Designing a nanobody against a SnoaL-like domain protein

The target is a SnoaL-like domain protein from Myxococcales, possibly one domain of the full protein: MSDTRKHDTDLNDLIRRGKALEGFEQYYADDVVMMENDQIFEGKQVNRERELEFFSNVEQVHEFRIGASAVEGDTSFCEQFIDVTFKDGNRMTMDEIAVRTWKDGKVVKERFVYKGL

The starting binder is a nanobody, numbered sequentially along its chain like the target: QVQLVESGGGSAQPGGSLRLSCAVSGSTNSIVAMGWFRQAPGKQRELVARIEKSGDSTNYADSVKGRFTISRDNGWNTVYLQSNSLKPEDSAVYYCNVRKSLPGIGFPYDYWGQGTQVTVSS

Computed backbone of the complex, before any changes:
């Protein structure tokens, strides 16, 4: 509802400012479920480790952009663009939509929809 | 970070056996598959065996079916390749591979070991 829009906006603003881990700690539920295609990762501790591992593999961020967002009920949708070089030399670009389910001011589920997948 | 340490390579006679091990350091929570690849001189690196975390599904190259067995420990900290009935054609550098699902990248992220030599005398 209005609180969902407010929290989603604040989370996206934290991410835009390079504070994605702070946003994760503040806005993700302890029992959050994160989904990558047909893979499911349950729990905040598991997903914190996944976030930290992602960042630990990044050598350079060329661009990270939060685009348009929308909220319908307790679901939010956000365009993201990522352009990074990993420490192994591989460069990745990805256009995606983050789909978040909110409950009581926390993200309880997040899944990504990827361009070309 | 994840580090992979292979062991168990070496020399074998035709018909012999070797057991390869790969120790995985770091968190195993995001692992989606582990496996073994090999590369002989002048050849492309090829899949030998893979085990997926979901359902422990296994996949083997046709050239090793019935001779090689992939397995793992309960915690996904170690993956093994039991290589039986070895042939000279199995001589190669064997690489451990771990695939992880990292957030927001749409593809599994691959980690590779340094490789261990297997040599089967002709």
């Amino acid at each position: 509802m209005s609180d969902t829009r407010k929290h989603d906006t604040d989370l996206n603003d934290l991410i835009r400012r390079g504070k994605a881990l702070e946003g994760f700690e503040q806005y993700y539920a302890d029992d959050v479920v994160m989904m990558e295609n047909d893979q499911i990762f349950e729990g905040k501790q598991v997903n914190r480790e996944r976030e930290l591992e992602f960042f630990s593999n990044v050598e350079q961020v060329h661009e990270f952009r939060i685009g348009a967002s929308a909220v319908e009920g307790d679901t939010s949708f956000c365009e993201q663009f990522i352009d990074v070089t990993f420490k192994d030399g591989n460069r990745m670009t990805m256009d995606e939509i983050a789909v978040r389910t909110w409950k009581d001011g926390k993200v309880v589920k997040e899944r990504f929809v990827y361009k070309g997948l | 970070q994840v580090q992979l340490v292979e062991s168990g390579g070496g020399s074998a006679q035709p018909g012999g056996s070797l057991r390869l091990s790969c120790a995985v350091s770091g968190s195993t929570n995001s692992i989606v598959a582990m496996g073994w690849f090999r590369q002989a001189p002048g050849k492309q690196r090829e899949l030998v065996a893979r085990i997926e975390k979901s359902g422990d599904s296994t996949n083997y190259a046709d050239s090793v079916k019935g001779r090689f067995t992939i397995s793992r420990d309960n915690g996904w900290n170690t993956v093994y390749l039991q290589s039986n009935s070895l042939k000279p054609e199995d001589s190669a550098v064997y690489y451990c591979n771990v695939r992880k699902s990292l957030p927001g990248i749409g593809f599994p992220y691959d980690y590779w070991g340094q490789g261990t030599q297997v040599t089967v005398s002709s």

Every structure and every effect on binding described here is computed, not measured.

1. What happens when the binder's Gly104, in CDR3, is changed to Met? The design is predicted to bind worse than the starting nanobody. The glycine backbone hydrogen-bonds to target Glu36, whereas the methionine bonds to Gln80 and lies against Ala20, Phe54 and Phe64. Its neighbours gain some contacts, but binder Pro103 leaves target Phe54 and binder Ile105 leaves target Met92, so fitting the side chain may cost more than it returns.

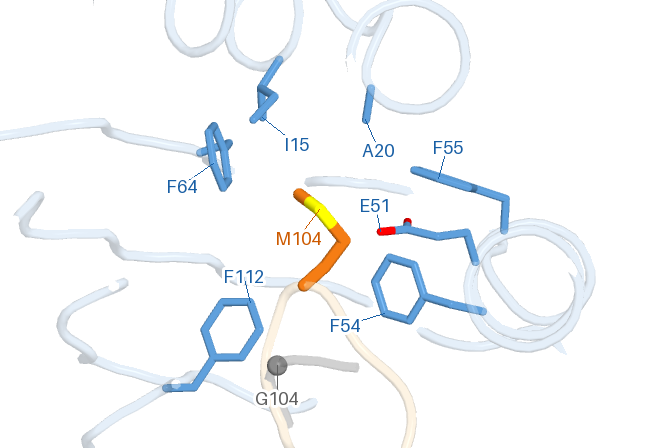
Gly104 to Met near target Ala20, Phe54 and Phe64, with the old side chain in gray, the new one in orange and target residues in blue. Only one of the repeated predictions is pictured each time, with dashes for its possible hydrogen bonds; the text counts only contacts that most of the models share.

2. How does Ile105 to Phe, the next position in CDR3, fare? It is predicted to weaken binding. The isoleucine rests on target Phe54 and Met92, and with phenylalanine the complex has no reliable pose. Both side chains are hydrophobic, so the difficulty may be the shape of the rigid ring.

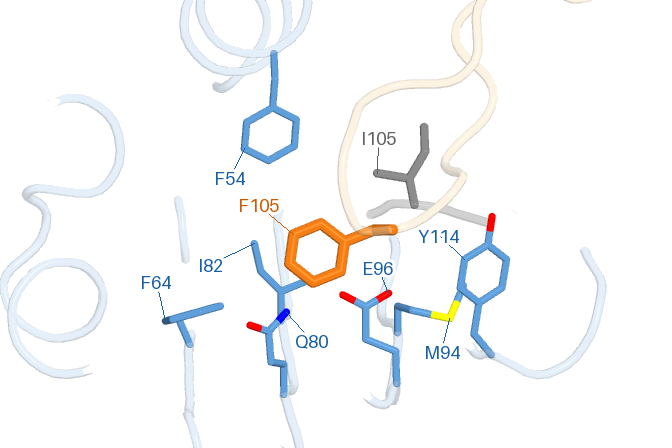
Ile105 to Phe, with target Phe54, Ile82 and Met94.

3. What about Gly106 to Ser, also in CDR3? Predicted binding is essentially unchanged, and the starting nanobody remains the running best. The glycine only grazes target Asn37, Met94 and Tyr114. Serine settles against Met94 and Tyr114 and makes a backbone hydrogen bond to Asn37, so a small side chain seems to fit, though its contacts bring no clear benefit.

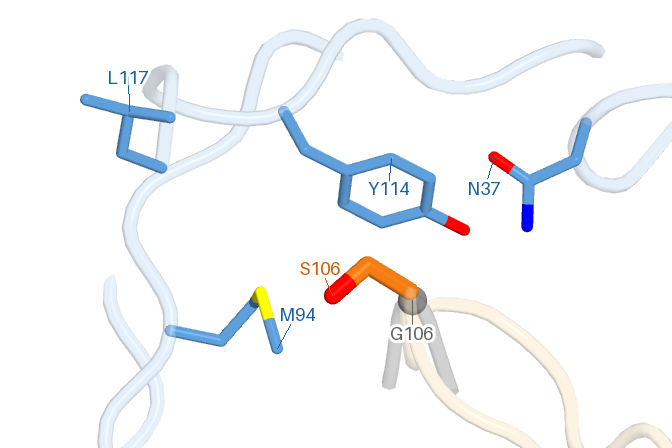
Gly106 to Ser, with target Asn37, Met94 and Tyr114.

4. What does Gly104 to Ile do? This design is predicted to bind far worse. It yields no dependable pose in which to follow the backbone bond to target Glu36. Isoleucine branches close to the backbone and allows far fewer conformations than glycine, which may be hard for the loop to accommodate in its present shape.

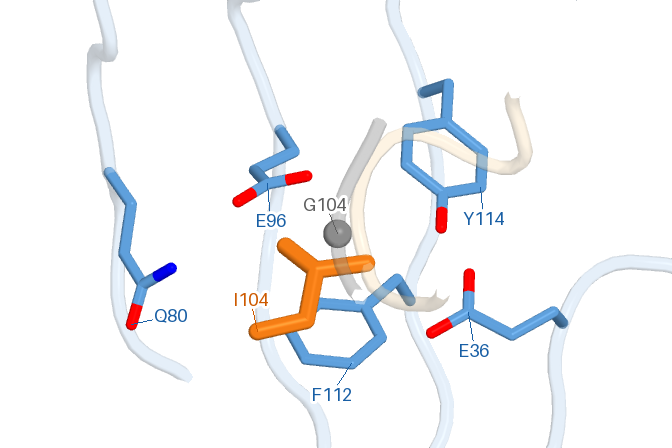
Gly104 to Ile laid onto the earlier design's pose, with target Glu36, Gln80 and Phe112.

5. What follows from Tyr109 to Trp, further along CDR3? The substitution is predicted to weaken binding greatly. The tyrosine lies against target Asn57 and Phe86 and hydrogen-bonds to Asp88, while the tryptophan design cannot be placed with any certainty. Tryptophan is aromatic too, but it is wider and has no hydroxyl, and either difference could matter.

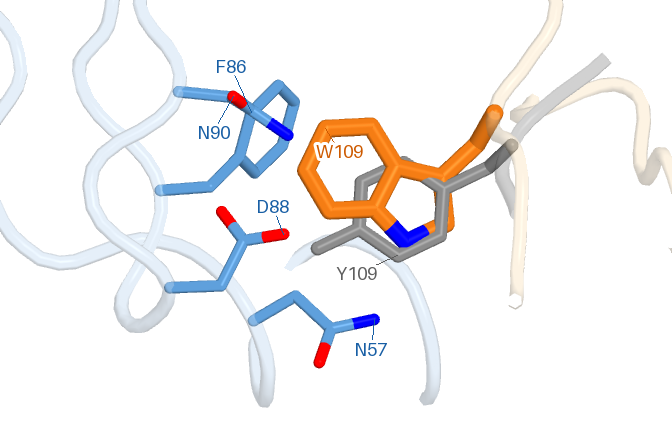
Tyr109 to Trp, with target Asn57, Phe86 and Asp88.

6. How does the binder respond to Leu102 to Thr in CDR3? It is predicted to bind much worse. Leucine covers target Glu53 and Phe54, on a helix, and with threonine the modelled position of the binder becomes uncertain. The shorter, more polar side chain probably cannot supply the same nonpolar surface against the Phe54 ring.

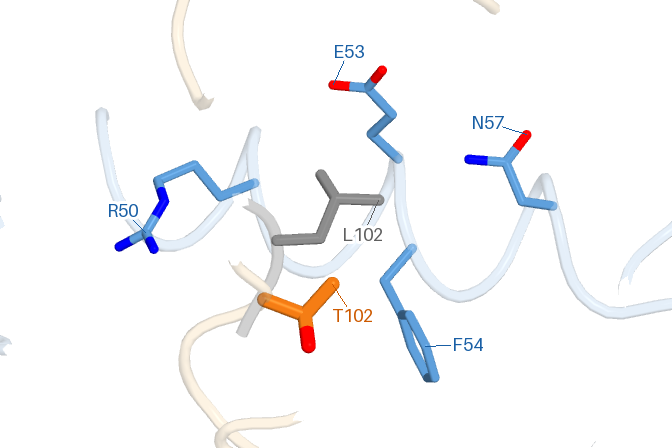
Leu102 to Thr, with target Glu53 and Phe54.

7. What is the effect of Phe107 to Ile in CDR3? It is predicted to strengthen binding, and this design becomes the running best. The phenylalanine leans on target Met94, whereas the isoleucine has no persistent contact with the target. Next door, binder Gly106 gains a backbone hydrogen bond to target Asn37. Removing the ring may let the loop sit more comfortably, but the contacts alone do not explain the gain.

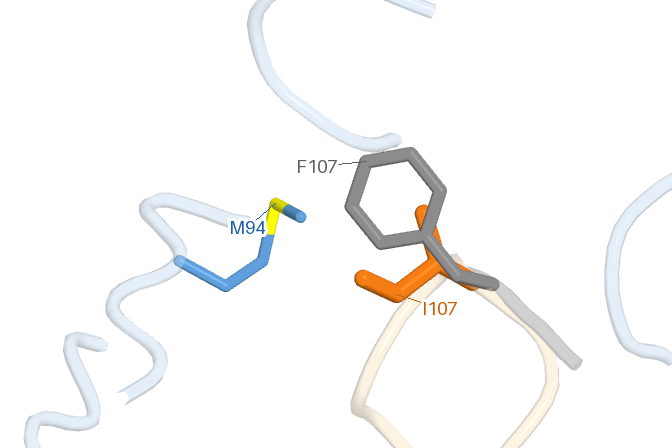
Phe107 to Ile, with target Met94.

8. With Ile107 in place, what does Ile105 to Phe do? The design is predicted to bind far worse than the running best. The ring keeps the contact with target Phe54, trades Met92 for Ile82 and is accompanied by a backbone bond to Glu36. Meanwhile binder Ser101 loses a hydrogen bond to target Arg50, and binder Gly106 loses its bond to target Asn37. The ring appears to fit only by disturbing the loop around it.

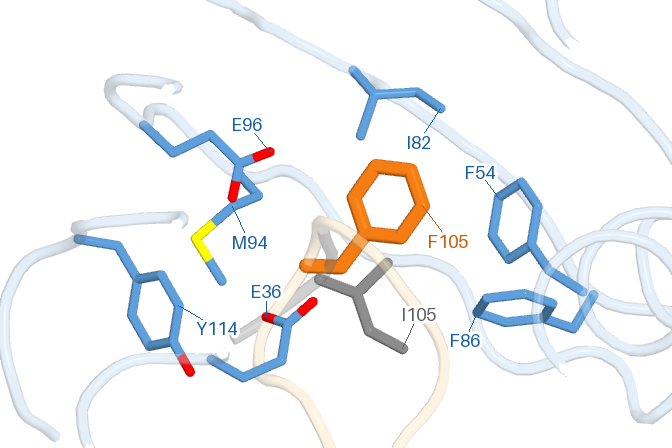
Ile105 to Phe, with target Glu36, Phe54 and Ile82.

9. And Gly104 to Met on this same running best? Here it is predicted to weaken binding severely. The glycine still bonds through its backbone to target Glu36, and the methionine design has no trustworthy pose. As in the starting nanobody, the loop as it stands seems unable to take a large side chain at this point without cost.

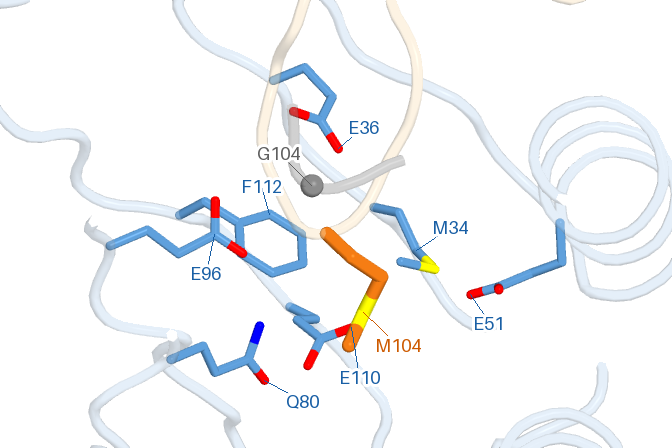
Gly104 to Met laid onto the earlier design's pose, with target Met34, Glu36 and Glu51.

10. Where does Tyr109 to Asn lead? The design is predicted to bind much worse, and its placement on the target is unresolved. Asparagine can form hydrogen bonds, but it lacks the reach and flat face that tyrosine brings to target Asn57, Phe86 and Asp88. Taken with the tryptophan result, this suggests that the site needs a ring of about tyrosine's size, perhaps with its hydroxyl.

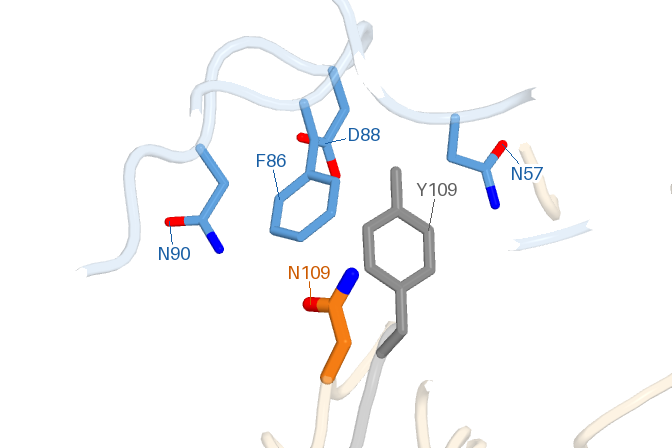
Tyr109 to Asn, with target Asn57, Phe86 and Asp88.

11. What comes of Gly106 to Leu? The substitution is predicted to weaken binding sharply. In the running best, the glycine backbone hydrogen-bonds to target Asn37 and Tyr114. Leucine gives up those bonds and presses against Met94, Tyr114 and Leu117 instead. Since serine was tolerated earlier, the likely problem is bulk that holds the backbone away from its partners.

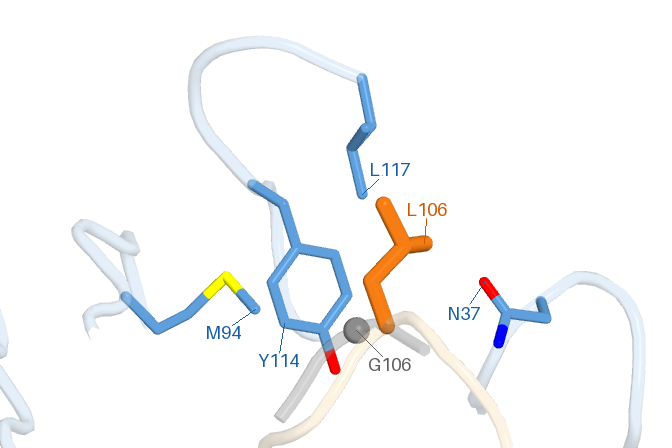
Gly106 to Leu, with target Asn37, Met94, Tyr114 and Leu117.

12. Turning to CDR1, how does Ser30 to Leu compare? This design is predicted to bind far worse. The serine sits against target Arg50, and no credible pose emerges with leucine. A larger, nonpolar side chain may crowd the arginine, which also serves as a hydrogen-bond partner for CDR3.

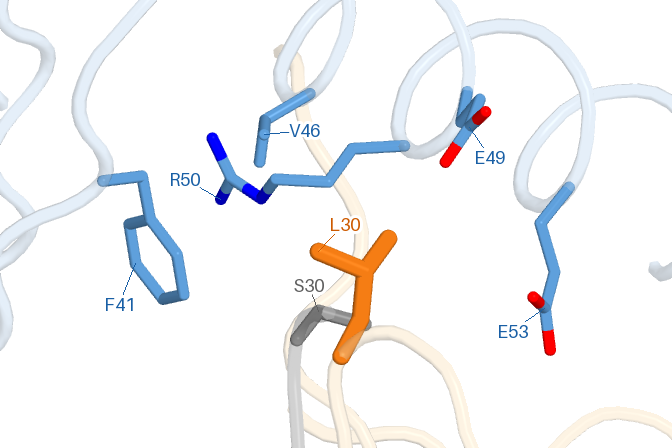
Ser30 to Leu, with target Glu49, Arg50 and Glu53.

13. What happens with Ser101 to Arg in CDR3? It is predicted to weaken binding greatly. The serine tucks against target Phe41 and hydrogen-bonds to Arg50 through both its backbone and its side chain. The arginine design has no well-defined pose. Although acidic target residues lie nearby, a long, positive side chain is probably too large for this spot and may be repelled by Arg50.

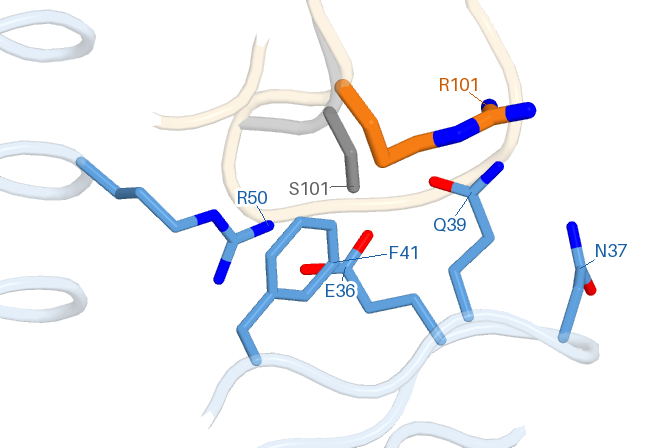
Ser101 to Arg, with target Glu36, Phe41 and Arg50.

14. How does Tyr111 to Asn, near the end of CDR3, turn out? The design is predicted to bind much worse. Tyrosine hydrogen-bonds to target Glu53 and Asn57, while asparagine, presumably too short, makes no lasting contact. The rest of the interface shifts as well. Binder Ser30 moves from target Arg50 to Glu53, binder Ser101 loses a bond to Arg50, and binder Pro103 leaves target Phe54. New contacts from binder Leu102 and Ile107 do not appear to compensate.

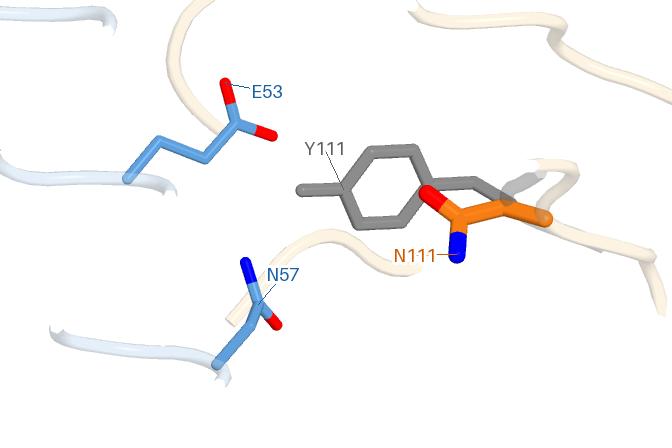
Tyr111 to Asn, with target Glu53 and Asn57.

15. What does Val32 to Ser in CDR1 do? It is predicted to weaken binding by a wide margin. Valine rests against target Gln39, and the serine design cannot be positioned reliably. So modest a contact hardly explains so large an effect, and the valine may also help support the binder's own loops.

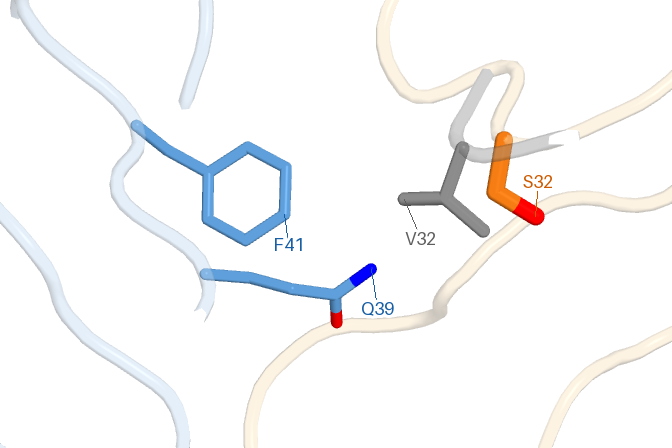
Val32 to Ser, with target Gln39 and Phe41.

16. In CDR2, what is the effect of binder Ser54 to Arg? The design is predicted to bind about as well as the running best, and the substitution is not kept. Serine only brushes target Gln39, while arginine reaches the backbone of Asp38 with a hydrogen bond. At what seems to be the rim of the interface, such a bond may be worth little more than the bonds to water it replaces.

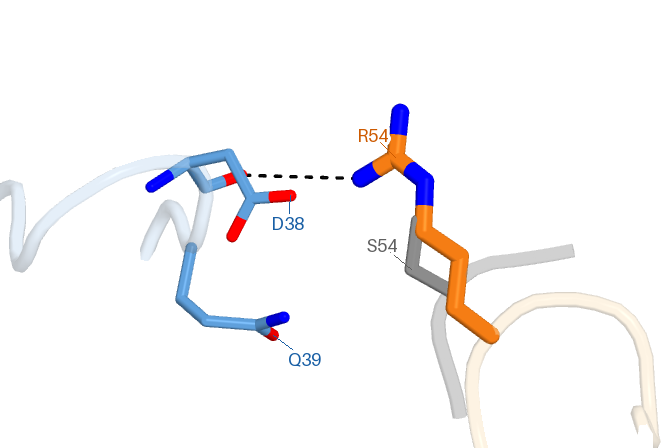
Binder Ser54 to Arg, with target Asp38 and Gln39.

17. What follows from Pro103 to Gly in CDR3? This design is predicted to bind better and becomes the running best, with Ile107 retained. Proline lies against target Arg50, Glu51 and Phe54. Glycine gives up that packing but forms a backbone-to-backbone hydrogen bond with Arg50, probably helped by its flexibility and by the backbone NH that proline lacks. The loop rearranges around it. Binder Ser101 gains a bond to target Glu36, the backbone of binder Gly104 switches from Glu36 to Glu51, and binder Ile105 moves from Phe54 and Met92 to Ile82.

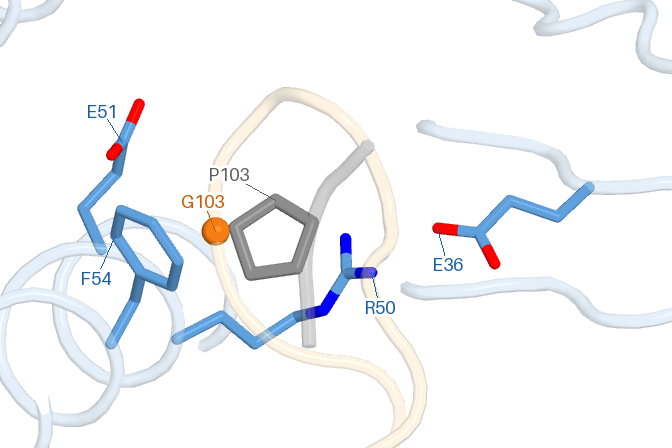
Pro103 to Gly, with target Glu36, Arg50, Glu51 and Phe54.

18. With Gly103 and Ile107 in place, how does Gly104 to Met fare? It is predicted to strengthen binding, and the design becomes the running best. Methionine keeps the backbone bond to target Glu51 and nestles against Phe24, Tyr28, Met34 and Glu51, a largely hydrophobic site that suits a flexible, nonpolar chain. This design differs from design 9 only at position 103. The glycine there apparently lets the loop deliver the methionine to this site, so a substitution's value can depend on its neighbour.

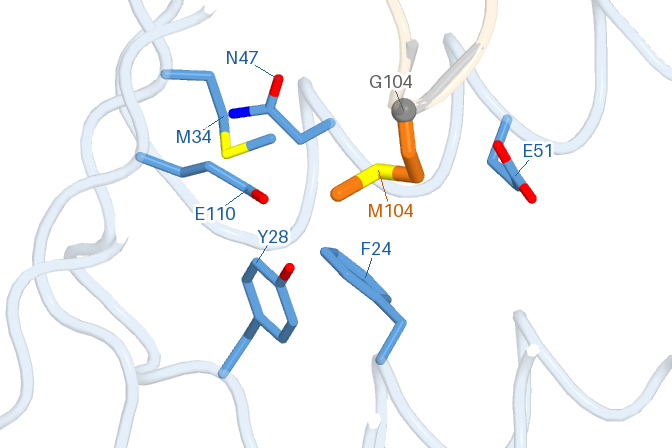
Gly104 to Met, with target Phe24, Tyr28, Met34 and Glu51.

19. What does Tyr111 to Asn do on this running best? The design is predicted to bind worse, and the tyrosine stays. The hydrogen bonds to target Glu53 and Asn57 again disappear, and binder Ser30 again leaves target Arg50 for Glu53. Binder Ser54 gains a bond to the backbone of target Asp38, and binder Ile105 meets target Gln80, but these seem insufficient to replace what the longer side chain provides.

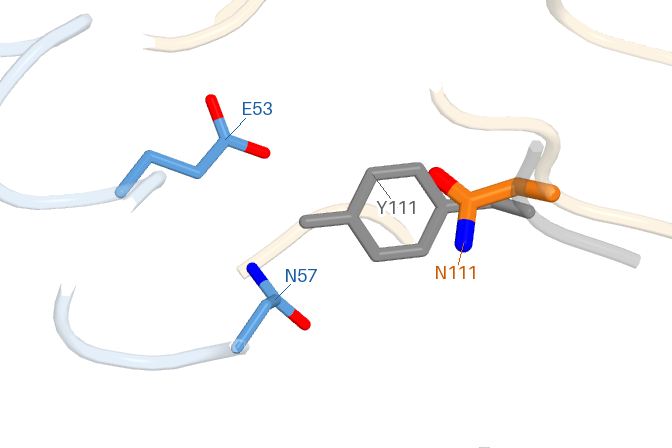
Tyr111 to Asn, with target Glu53 and Asn57.

The best design overall is design 18, which carries Pro103 to Gly, Gly104 to Met and Phe107 to Ile and is predicted to bind far better than the starting nanobody: QVQLVESGGGSAQPGGSLRLSCAVSGSTNSIVAMGWFRQAPGKQRELVARIEKSGDSTNYADSVKGRFTISRDNGWNTVYLQSNSLKPEDSAVYYCNVRKSLGMIGIPYDYWGQGTQVTVSS

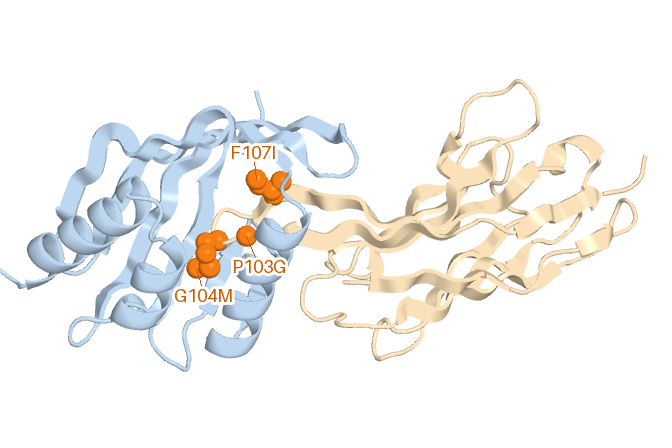
The whole final complex, with the target in pale blue, the binder in pale orange and the side chains that differ from the start as orange spheres.

The final interface is modelled with confidence, and CDR3 carries most of it. The predictions favor a loop that combines backbone hydrogen bonds with well-fitted aliphatic side chains. A flexible Gly103 bonds to target Arg50 and appears to let Met104 reach target Phe24, Tyr28 and Met34. Binder Leu102 covers target Glu53 and Phe54, and binder Ile105 lies against target Ile82 and Glu96. Binder Ile107, which had no persistent contact when introduced, now rests on target Phe54, Ile82, Phe86 and Met92.

Around this core, the predictions favor small residues near target Arg50: binder Ser30, and binder Ser101, which bonds to both Arg50 and Glu36. They favor binder Val32 against target Gln39, and tyrosines at binder positions 109 and 111, the first meeting target Asn57 and Phe86 and the second bonding to Glu53 and Asn57. Binder Lys100 keeps a salt bridge to target Glu53, though no substitution tests its worth.

The predictions argue against Phe at binder position 105, bulk at 30, 101 or 106, smaller polar residues at 32, 102, 109 or 111, Trp at 109, and a large side chain at 104 while proline precedes it. Added contacts alone are a poor guide on this target, where the predictions favor side chains that fit while preserving the loop's hydrogen bonds.